Engineer: The target is a bacterial N-acetylmuramoyl-L-alanine amidase, and the site is made mostly of loops.

Its sequence is: MKIAIDPGHGMSNRQSGIYDPGATHVENGFRHEEATIALKYGLILKDVFRAKGHEVFMTRDDAEDHAPVGMRAKNAKNAGCDVFISIHLNDFDDDAANGQEVLYRDSDDKLFAQNLQNALLAITGFKDRSIKKREDLAVLKFQGPSALIELGFIANDSNRETLLNPQKRNAICGAIAEVTVAQFGS

The starting minibinder is: NPEIEATKRRLDDLFNQYAYVGDLLRDGFDLEAVTGVPISSYNEDLYTPELQALHARTEARFEAELAGIKAKIKATQAKLRALEKAAQ

Structure prediction before any mutation:
């Protein structure tokens, strides 16, 4: 099957020609950006899905790719994708905000969202913020199975450190691919 | 202490409200879905100036909503601190 992978934010996401870093957090003079973290996850997912014999369409695959948020679902459908997965991090000013959620649009996507949530919580141990139905997000207009994963809060030290840990990151990407293939493919 | 626990539950609810509205801005709202204004496929690449203005007003509405929720979070956190101090 062909998987659409959507690393959130990036060039032209909200405004043509303007880079959108997404949520940011400064730690010891270093600026963490959601767009950079999401891209890293997306590139690992691409490699994992391809190693399992599946095709991948990336909505963006470097910092310079223009990917308007309103076009991502359509571009993935036009590329012949069977499943759409968007990767994001959450944000709040209070560093204590914590947890993971998966957003889905249609009732037919609920099982996929729940299986993703369960598999990722088993790896991360983050607060379970539940899966949530959202009919108001542009990328979830994809005509087919879709989910948007809020991996954790970029400003929460425990969430961020877990998501940046290479072994945890690989396990998370492996789990996303396993759930997706088990539900929709072979 | 029942009042402390109720305040913690209200704080959780406010964080969920904040995240919900925040996702519209951070994850990208569907302009047609949130406004009811038809945005047909003929505007696939760019919004018209009229639709760009609508998008900007919609962003401002959600930003004002977030600011209101954030103020409630801060007030509820202050209440929780006072309740916890009184229970010592």
């Amino acid at each position: 099957m062909k998987i659409a992978i959507d690393p959130g934010h990036g060039m032209s996401n909200r405004q043509s020609g303007i880079y959108d870093p997404g949520a940011t957090h400064v730690e010891n003079g270093f600026r963490h950006e959601e767009a950079t973290i999401a891209l890293k996850y997306g590139l690992i997912l691409k490699d994992v899905f391809r190693a399992k014999g599946h095709e991948v369409f990336m909505t963006r695959d470097d910092a310079e790719d223009h990917a308007p948020v309103g076009m991502r679902a359509k571009n993935a459908k036009n590329a012949g994708c069977d499943v759409f997965i968007s990767i994001h991090l959450n944000d709040f000013d209070d560093d204590a905000a914590n947890g993971q959620e998966v957003l889905y649009r249609d009732s037919d996507d609920k099982l996929f969202a729940q299986n993703l949530q369960n598999a990722l919580l088993a790896i991360t141990g983050f607060k379970d913020r539940s899966i949530k139905k959202r009919e108001d997000l542009a990328v979830l207009k994809f005509q087919g199975p879709s989910a948007l994963i809020e991996l954790g809060f970029i400003a929460n030290d425990s969430n961020r450190e877990t998501l940046l840990n290479p072994q945890k990151r690989n396990a998370i990407c492996g789990a996303i691919a396993e759930v997706t293939v088990a539900q929709f493919g072979s | 202490n029942p009042e402390i626990e109720a305040t913690k539950r209200r704080l959780d609810d406010l964080f969920n409200q904040y995240a919900y509205v925040g996702d519209l801005l951070r994850d990208g709202f569907d302009l047609e879905a949130v406004t009811g204004v038809p945005i047909s496929s003929y505007n696939e690449d760019l919004y018209t100036p009229e639709l760009q203005a609508l998008h900007a007003r919609t962003e401002a509405r959600f930003e004002a909503e977030l600011a209101g929720i954030k103020a409630k979070i801060k007030a509820t956190q202050a209440k929780l601190r006072a309740l916890e101090k009184a229970a010592q």

How do they meet?

Analyst: The binder's first helix and the following loop lie across target F92, R134 and a strand-lined pocket around H88 and L148. Everything here comes from predicted structures, so real binding may differ. Positions refer to the binder, and named residues are the target's unless stated otherwise.

Engineer: The first round swaps N to Y at position 16, Y to E at position 20 and D to E at position 23. What happens?

Analyst: The originals hydrogen-bond to R129, hydrogen-bond to D136 and salt-bridge R134, respectively. Predicted affinity is about unchanged, so the start remains the running best. The new tyrosine lies against R129 and K132, while position 20 loses D136. Both glutamates preserve links to R134, which may cushion the change.

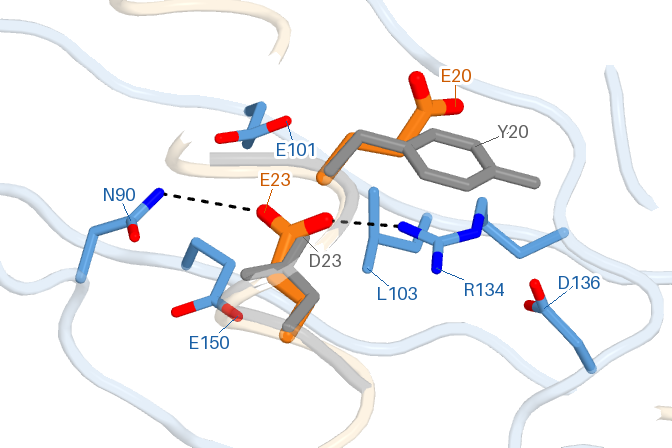
D to E at position 23 and Y to E at position 20, old side chains gray and new orange, with target R134 and D136 blue. In every panel, a dashed line is a polar contact in that particular model; the text follows the consensus of the predictions, so the two can differ.

Engineer: And D to P at position 27 with F to D at position 29?

Analyst: The original aspartate hydrogen-bonds to H88, and the phenylalanine grazes D136 and A138. Predicted binding is far weaker, with no reliable placement of the binder. Proline may distort this loop, though either swap could be responsible.

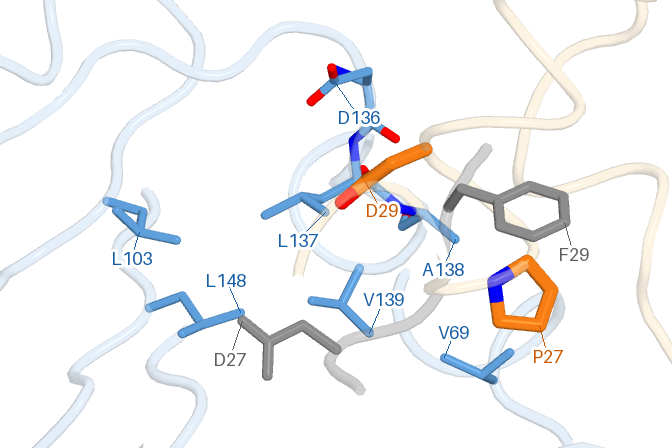
D to P at position 27 and F to D at position 29, overlaid on the earlier pose near target L137 and A138.

Engineer: What about F to Y at position 15, A to T at position 19 and D to Y at position 27?

Analyst: Beforehand, position 15 rests on F92, 19 brushes N90 and R129, and 27 occupies the pocket. Predicted affinity holds level. Position 15 adds A96, and 19 and 27 hydrogen-bond to R129 and E150. Binder R26 loses its bond to N90, perhaps offsetting those gains.

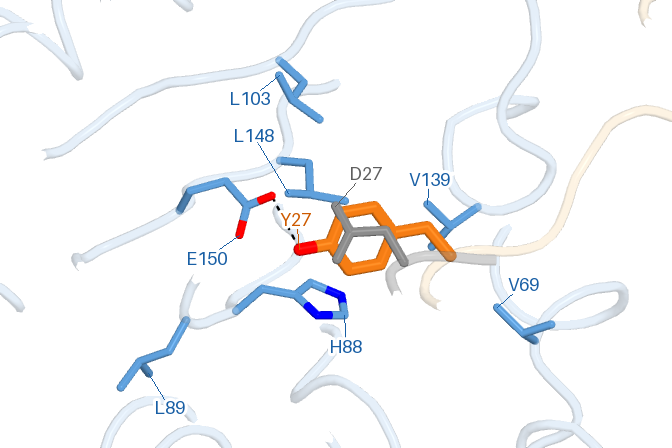
D to Y at position 27, with target H88, V139 and E150.

Engineer: How about F to H at position 29 and D to K at position 30?

Analyst: The phenylalanine makes little contact, but the aspartate salt-bridges K141 and bonds to D136 backbone to backbone. Predicted affinity decreases sharply, and no dependable pose emerges. Repulsion between the new lysine and K141 plausibly contributes.

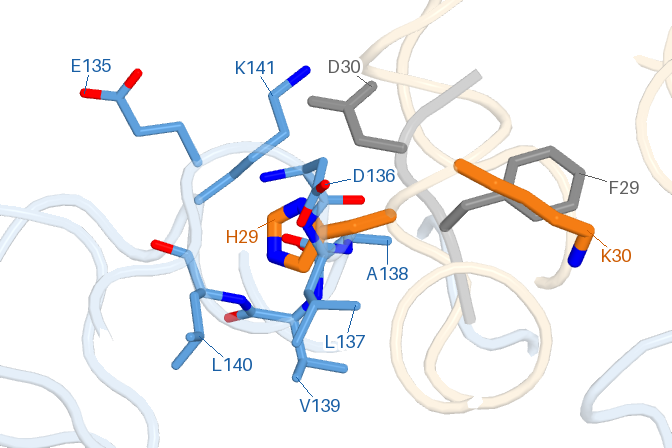
F to H at position 29 and D to K at position 30, overlaid on the earlier pose near target D136 and K141.

Engineer: And D to A at position 30 with V to H at position 34?

Analyst: The aspartate pairs with K141, and the valine skims D136. This variant is predicted to bind far worse. Both new residues touch D136 and the backbone bond survives, so the missing salt bridge may matter, even though binder E32 now pairs with K141.

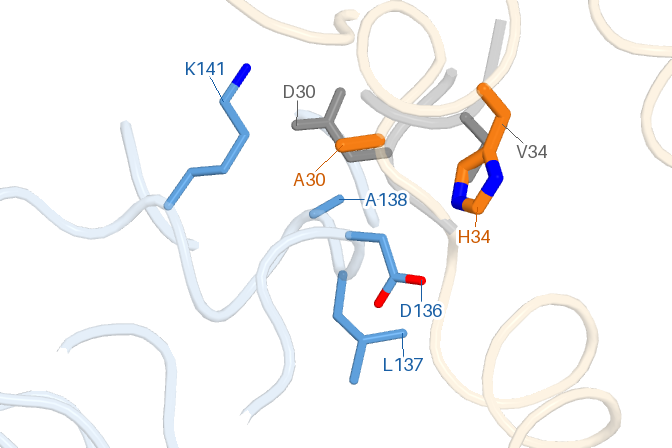
D to A at position 30 and V to H at position 34, with target D136 and K141.

Engineer: What does D to P at position 30 do alone?

Analyst: It replaces that same partner of D136 and K141. Predicted binding is much weaker, and the pose is uncertain. Proline has neither a negative charge nor a backbone NH, so it probably suits neither partner.

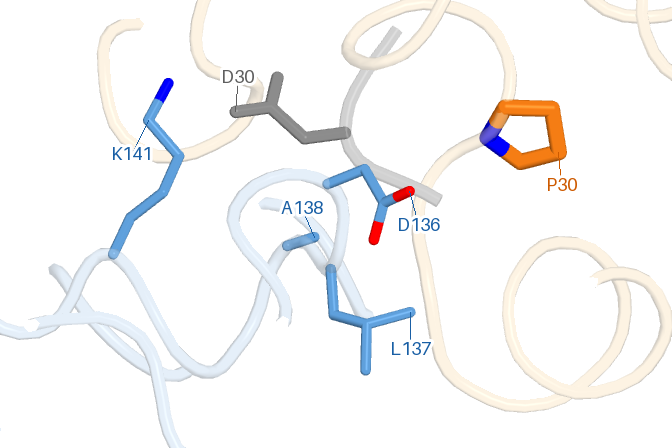
D to P at position 30, overlaid on the earlier pose near target D136 and K141.

Engineer: What of N to H at position 16, G to M at position 28 and E to Q at position 44?

Analyst: The asparagine bonds to R129, the glycine bonds to A138's backbone, and the glutamate just reaches M71. There is a large decrease in predicted affinity, without a trustworthy pose. The loop may lack room for methionine, but that swap isn't isolated.

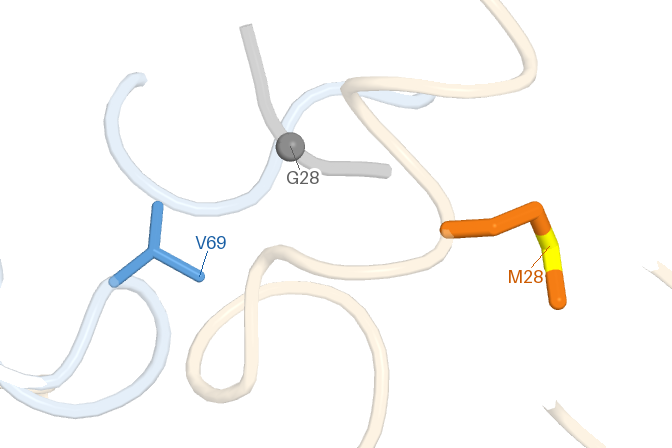
G to M at position 28, overlaid on the earlier pose near target V69.

Engineer: And E to Q at position 44 with D to E at position 45?

Analyst: Position 44 grazes M71, and 45 has no lasting contact. Predicted affinity increases, making this the running best. The glutamine brushes N13 and P68 through G70, while the new glutamate hydrogen-bonds to S16. Its longer reach may help, though either swap could contribute.

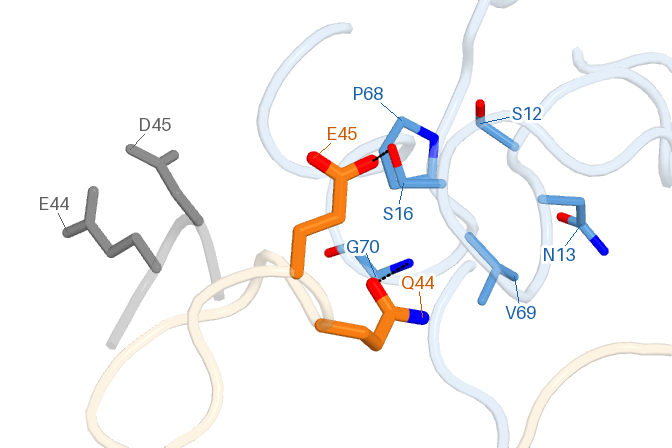
E to Q at position 44 and D to E at position 45 near target S16 and P68, with the old binder overlaid on the new pose.

Engineer: From there, what about D to I at position 27?

Analyst: The aspartate sits against H88, L137 and L148, close to acidic E34 and E150. Predicted binding is stronger, and the swap is kept. Isoleucine retains the packing, and binder R26 gains a salt bridge to E34. Removing a negative charge from a greasy pocket with acidic neighbours likely outweighs the lost hydrogen bond.

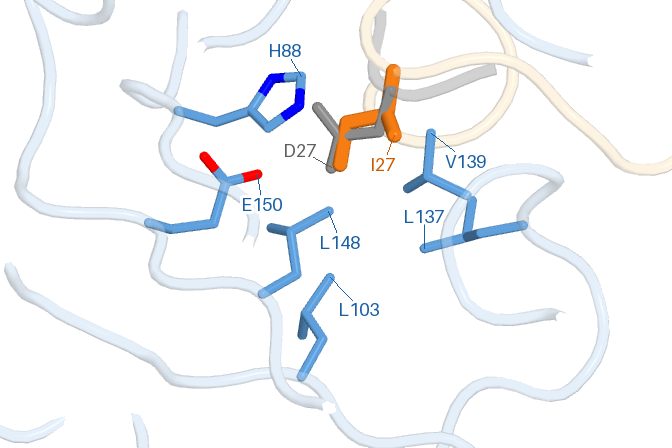
D to I at position 27, with target H88, L137 and L148.

Engineer: And A to N at position 33 with I to Y at position 73?

Analyst: The alanine skims E135 and D136, and the isoleucine leans on F92. Predicted binding is similar, so neither is kept. Hydrogen bonds form to E135's backbone and D94, but binder D12 loses its salt bridge to K127, possibly cancelling the benefit.

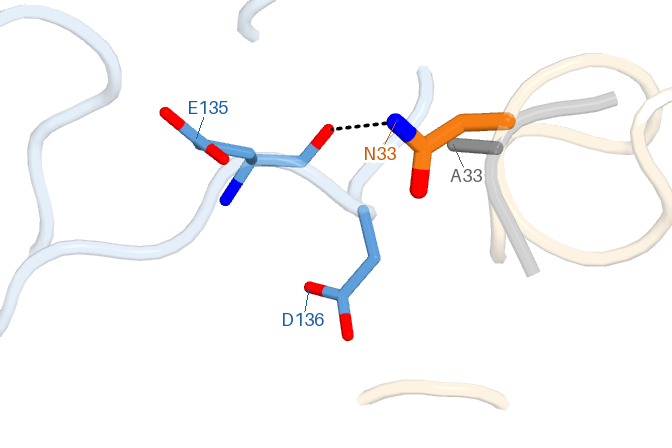
A to N at position 33, with target E135 and D136.

Engineer: How do N to Y at position 43 and K to F at position 74 fare?

Analyst: The asparagine rests on M71, and the lysine pairs with D94. The design is predicted to bind worse. Neither ring finds a steady partner, and hydrogen bonds to R129 and S16 disappear, which together probably explains the decline.

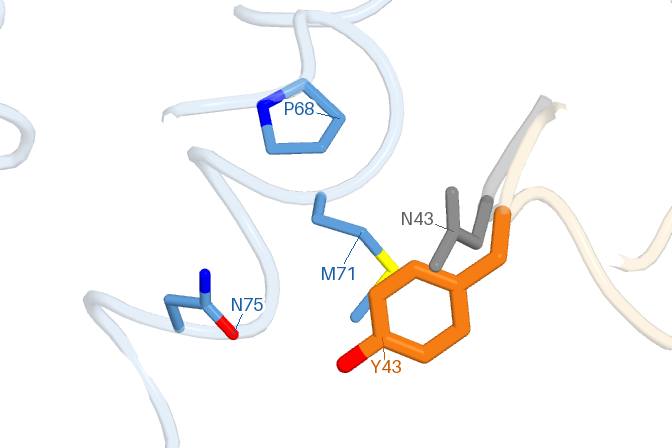
N to Y at position 43, with target P68 and M71.

Engineer: What about L to E at position 51, E to Y at position 59 and K to R at position 74?

Analyst: In the running best, only the lysine among these has a steady partner, D94. The variant is predicted to bind better, and all three carry forward. Arginine salt-bridges both D93 and D94 and lies against F92, while 59 grazes R14 and 51 stays free. Arginine's broad charged group is the likeliest contributor, though it isn't tested alone.

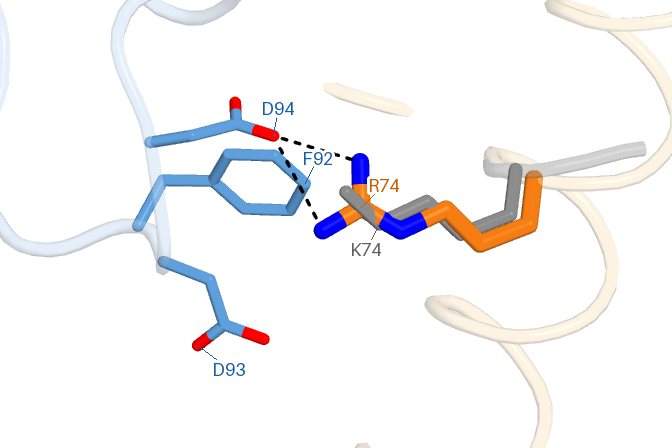
K to R at position 74, with target F92, D93 and D94.

Engineer: And E to D at position 45?

Analyst: The glutamate now rests against S16. Predicted affinity hardly moves, so glutamate stays. Aspartate also reaches S16 and bonds to its backbone, suggesting that extra length isn't what mattered earlier.

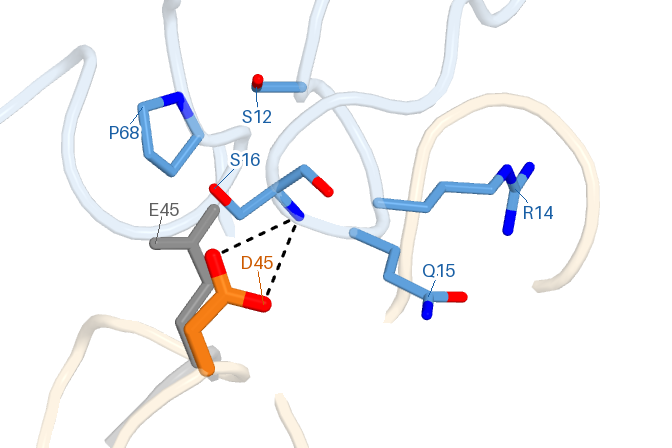
E to D at position 45, with target S16.

Engineer: What follows from D to F at position 23, I to L at position 27 and I to F at position 73?

Analyst: The originals engage R134, the pocket and F92, respectively. Predicted affinity decreases greatly. Positions 27 and 73 keep their partners, while 23 trades its salt bridge for packing among largely polar residues. That trade, plus lost links to K127 and R129, may be the cost.

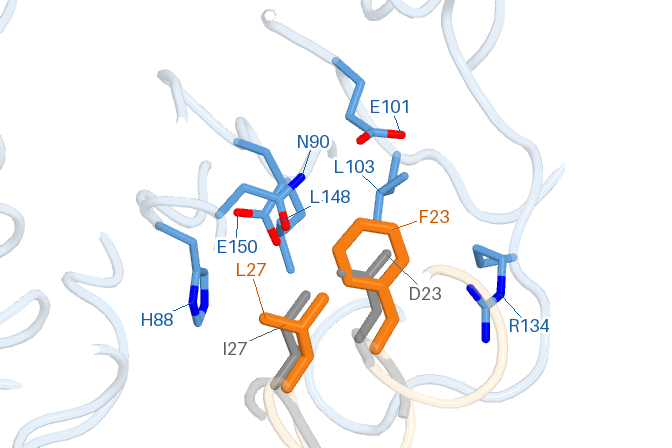
D to F at position 23 and I to L at position 27, with target H88, R134 and E150.

Engineer: How about Y to E at position 42?

Analyst: The tyrosine lies against the target's K74. Predicted binding is comparable, and tyrosine stays. Glutamate keeps that contact and adds a salt bridge, perhaps too exposed to water to add much.

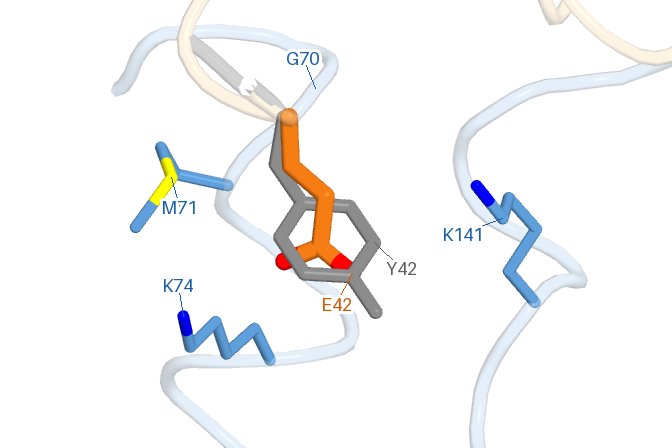
Y to E at position 42, with target M71 and K74.

Engineer: And D to S at position 23 with I to T at position 73?

Analyst: The aspartate pairs with R134, and the isoleucine touches F92. Predicted binding is weaker. Serine offers R134 only a hydrogen bond, threonine leaves F92, and the K127 salt bridge goes. Any of these losses could matter.

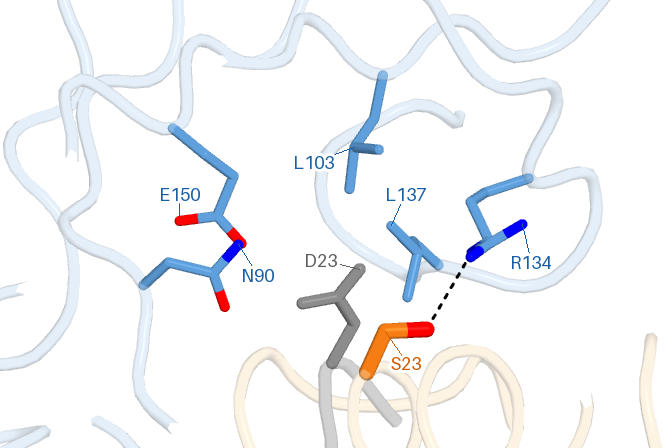
D to S at position 23, with target R134 and E150.

Engineer: What about K to E at position 8, Y to T at position 20 and Y to D at position 42?

Analyst: Position 8 has no steady partner, 20 contacts R134 and D136, and 42 touches target K74. Predicted affinity is essentially the same, so none is kept. Threonine holds R134 but loses D136, and aspartate pairs with K141. Position 20's backbone bond may matter more than its ring.

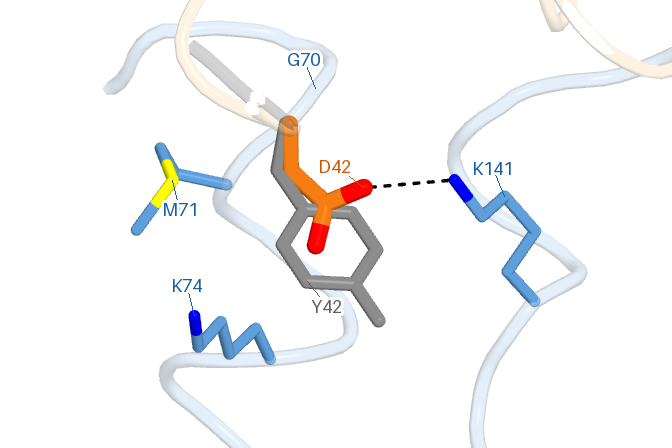
Y to D at position 42, with target K74 and K141.

Engineer: Which design is best overall?

Analyst: The one from round twelve, predicted to bind far better than the start. This binder carries I27, Q44, E45, E51, Y59 and R74.

Its sequence is: NPEIEATKRRLDDLFNQYAYVGDLLRIGFDLEAVTGVPISSYNQELYTPEEQALHARTYARFEAELAGIKAKIRATQAKLRALEKAAQ

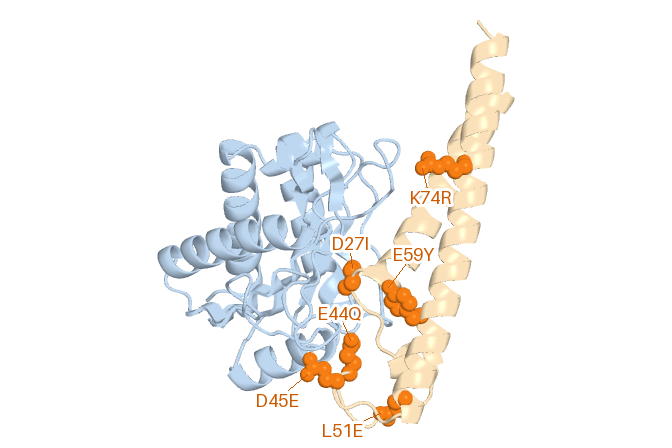
The final complex, target pale blue and binder pale orange, with side chains that differ from the start as orange spheres.

Engineer: So what does this target want?

Analyst: The predictions favor hydrophobic isoleucine at position 27 in the H88 pocket, within a loop that keeps glycine at 28 and aspartate at 30 for backbone bonds and K141. Grouped swaps suggest an acid at 23 for R134, arginine at 74 for D93 and D94, and large nonpolar or aromatic residues at 15 and 73 around F92. Positions 20, 42 and 45 look tolerant. The predictions disfavor proline in the pocket loop and losing the charge at 30 or, less certainly, at 23 or 74.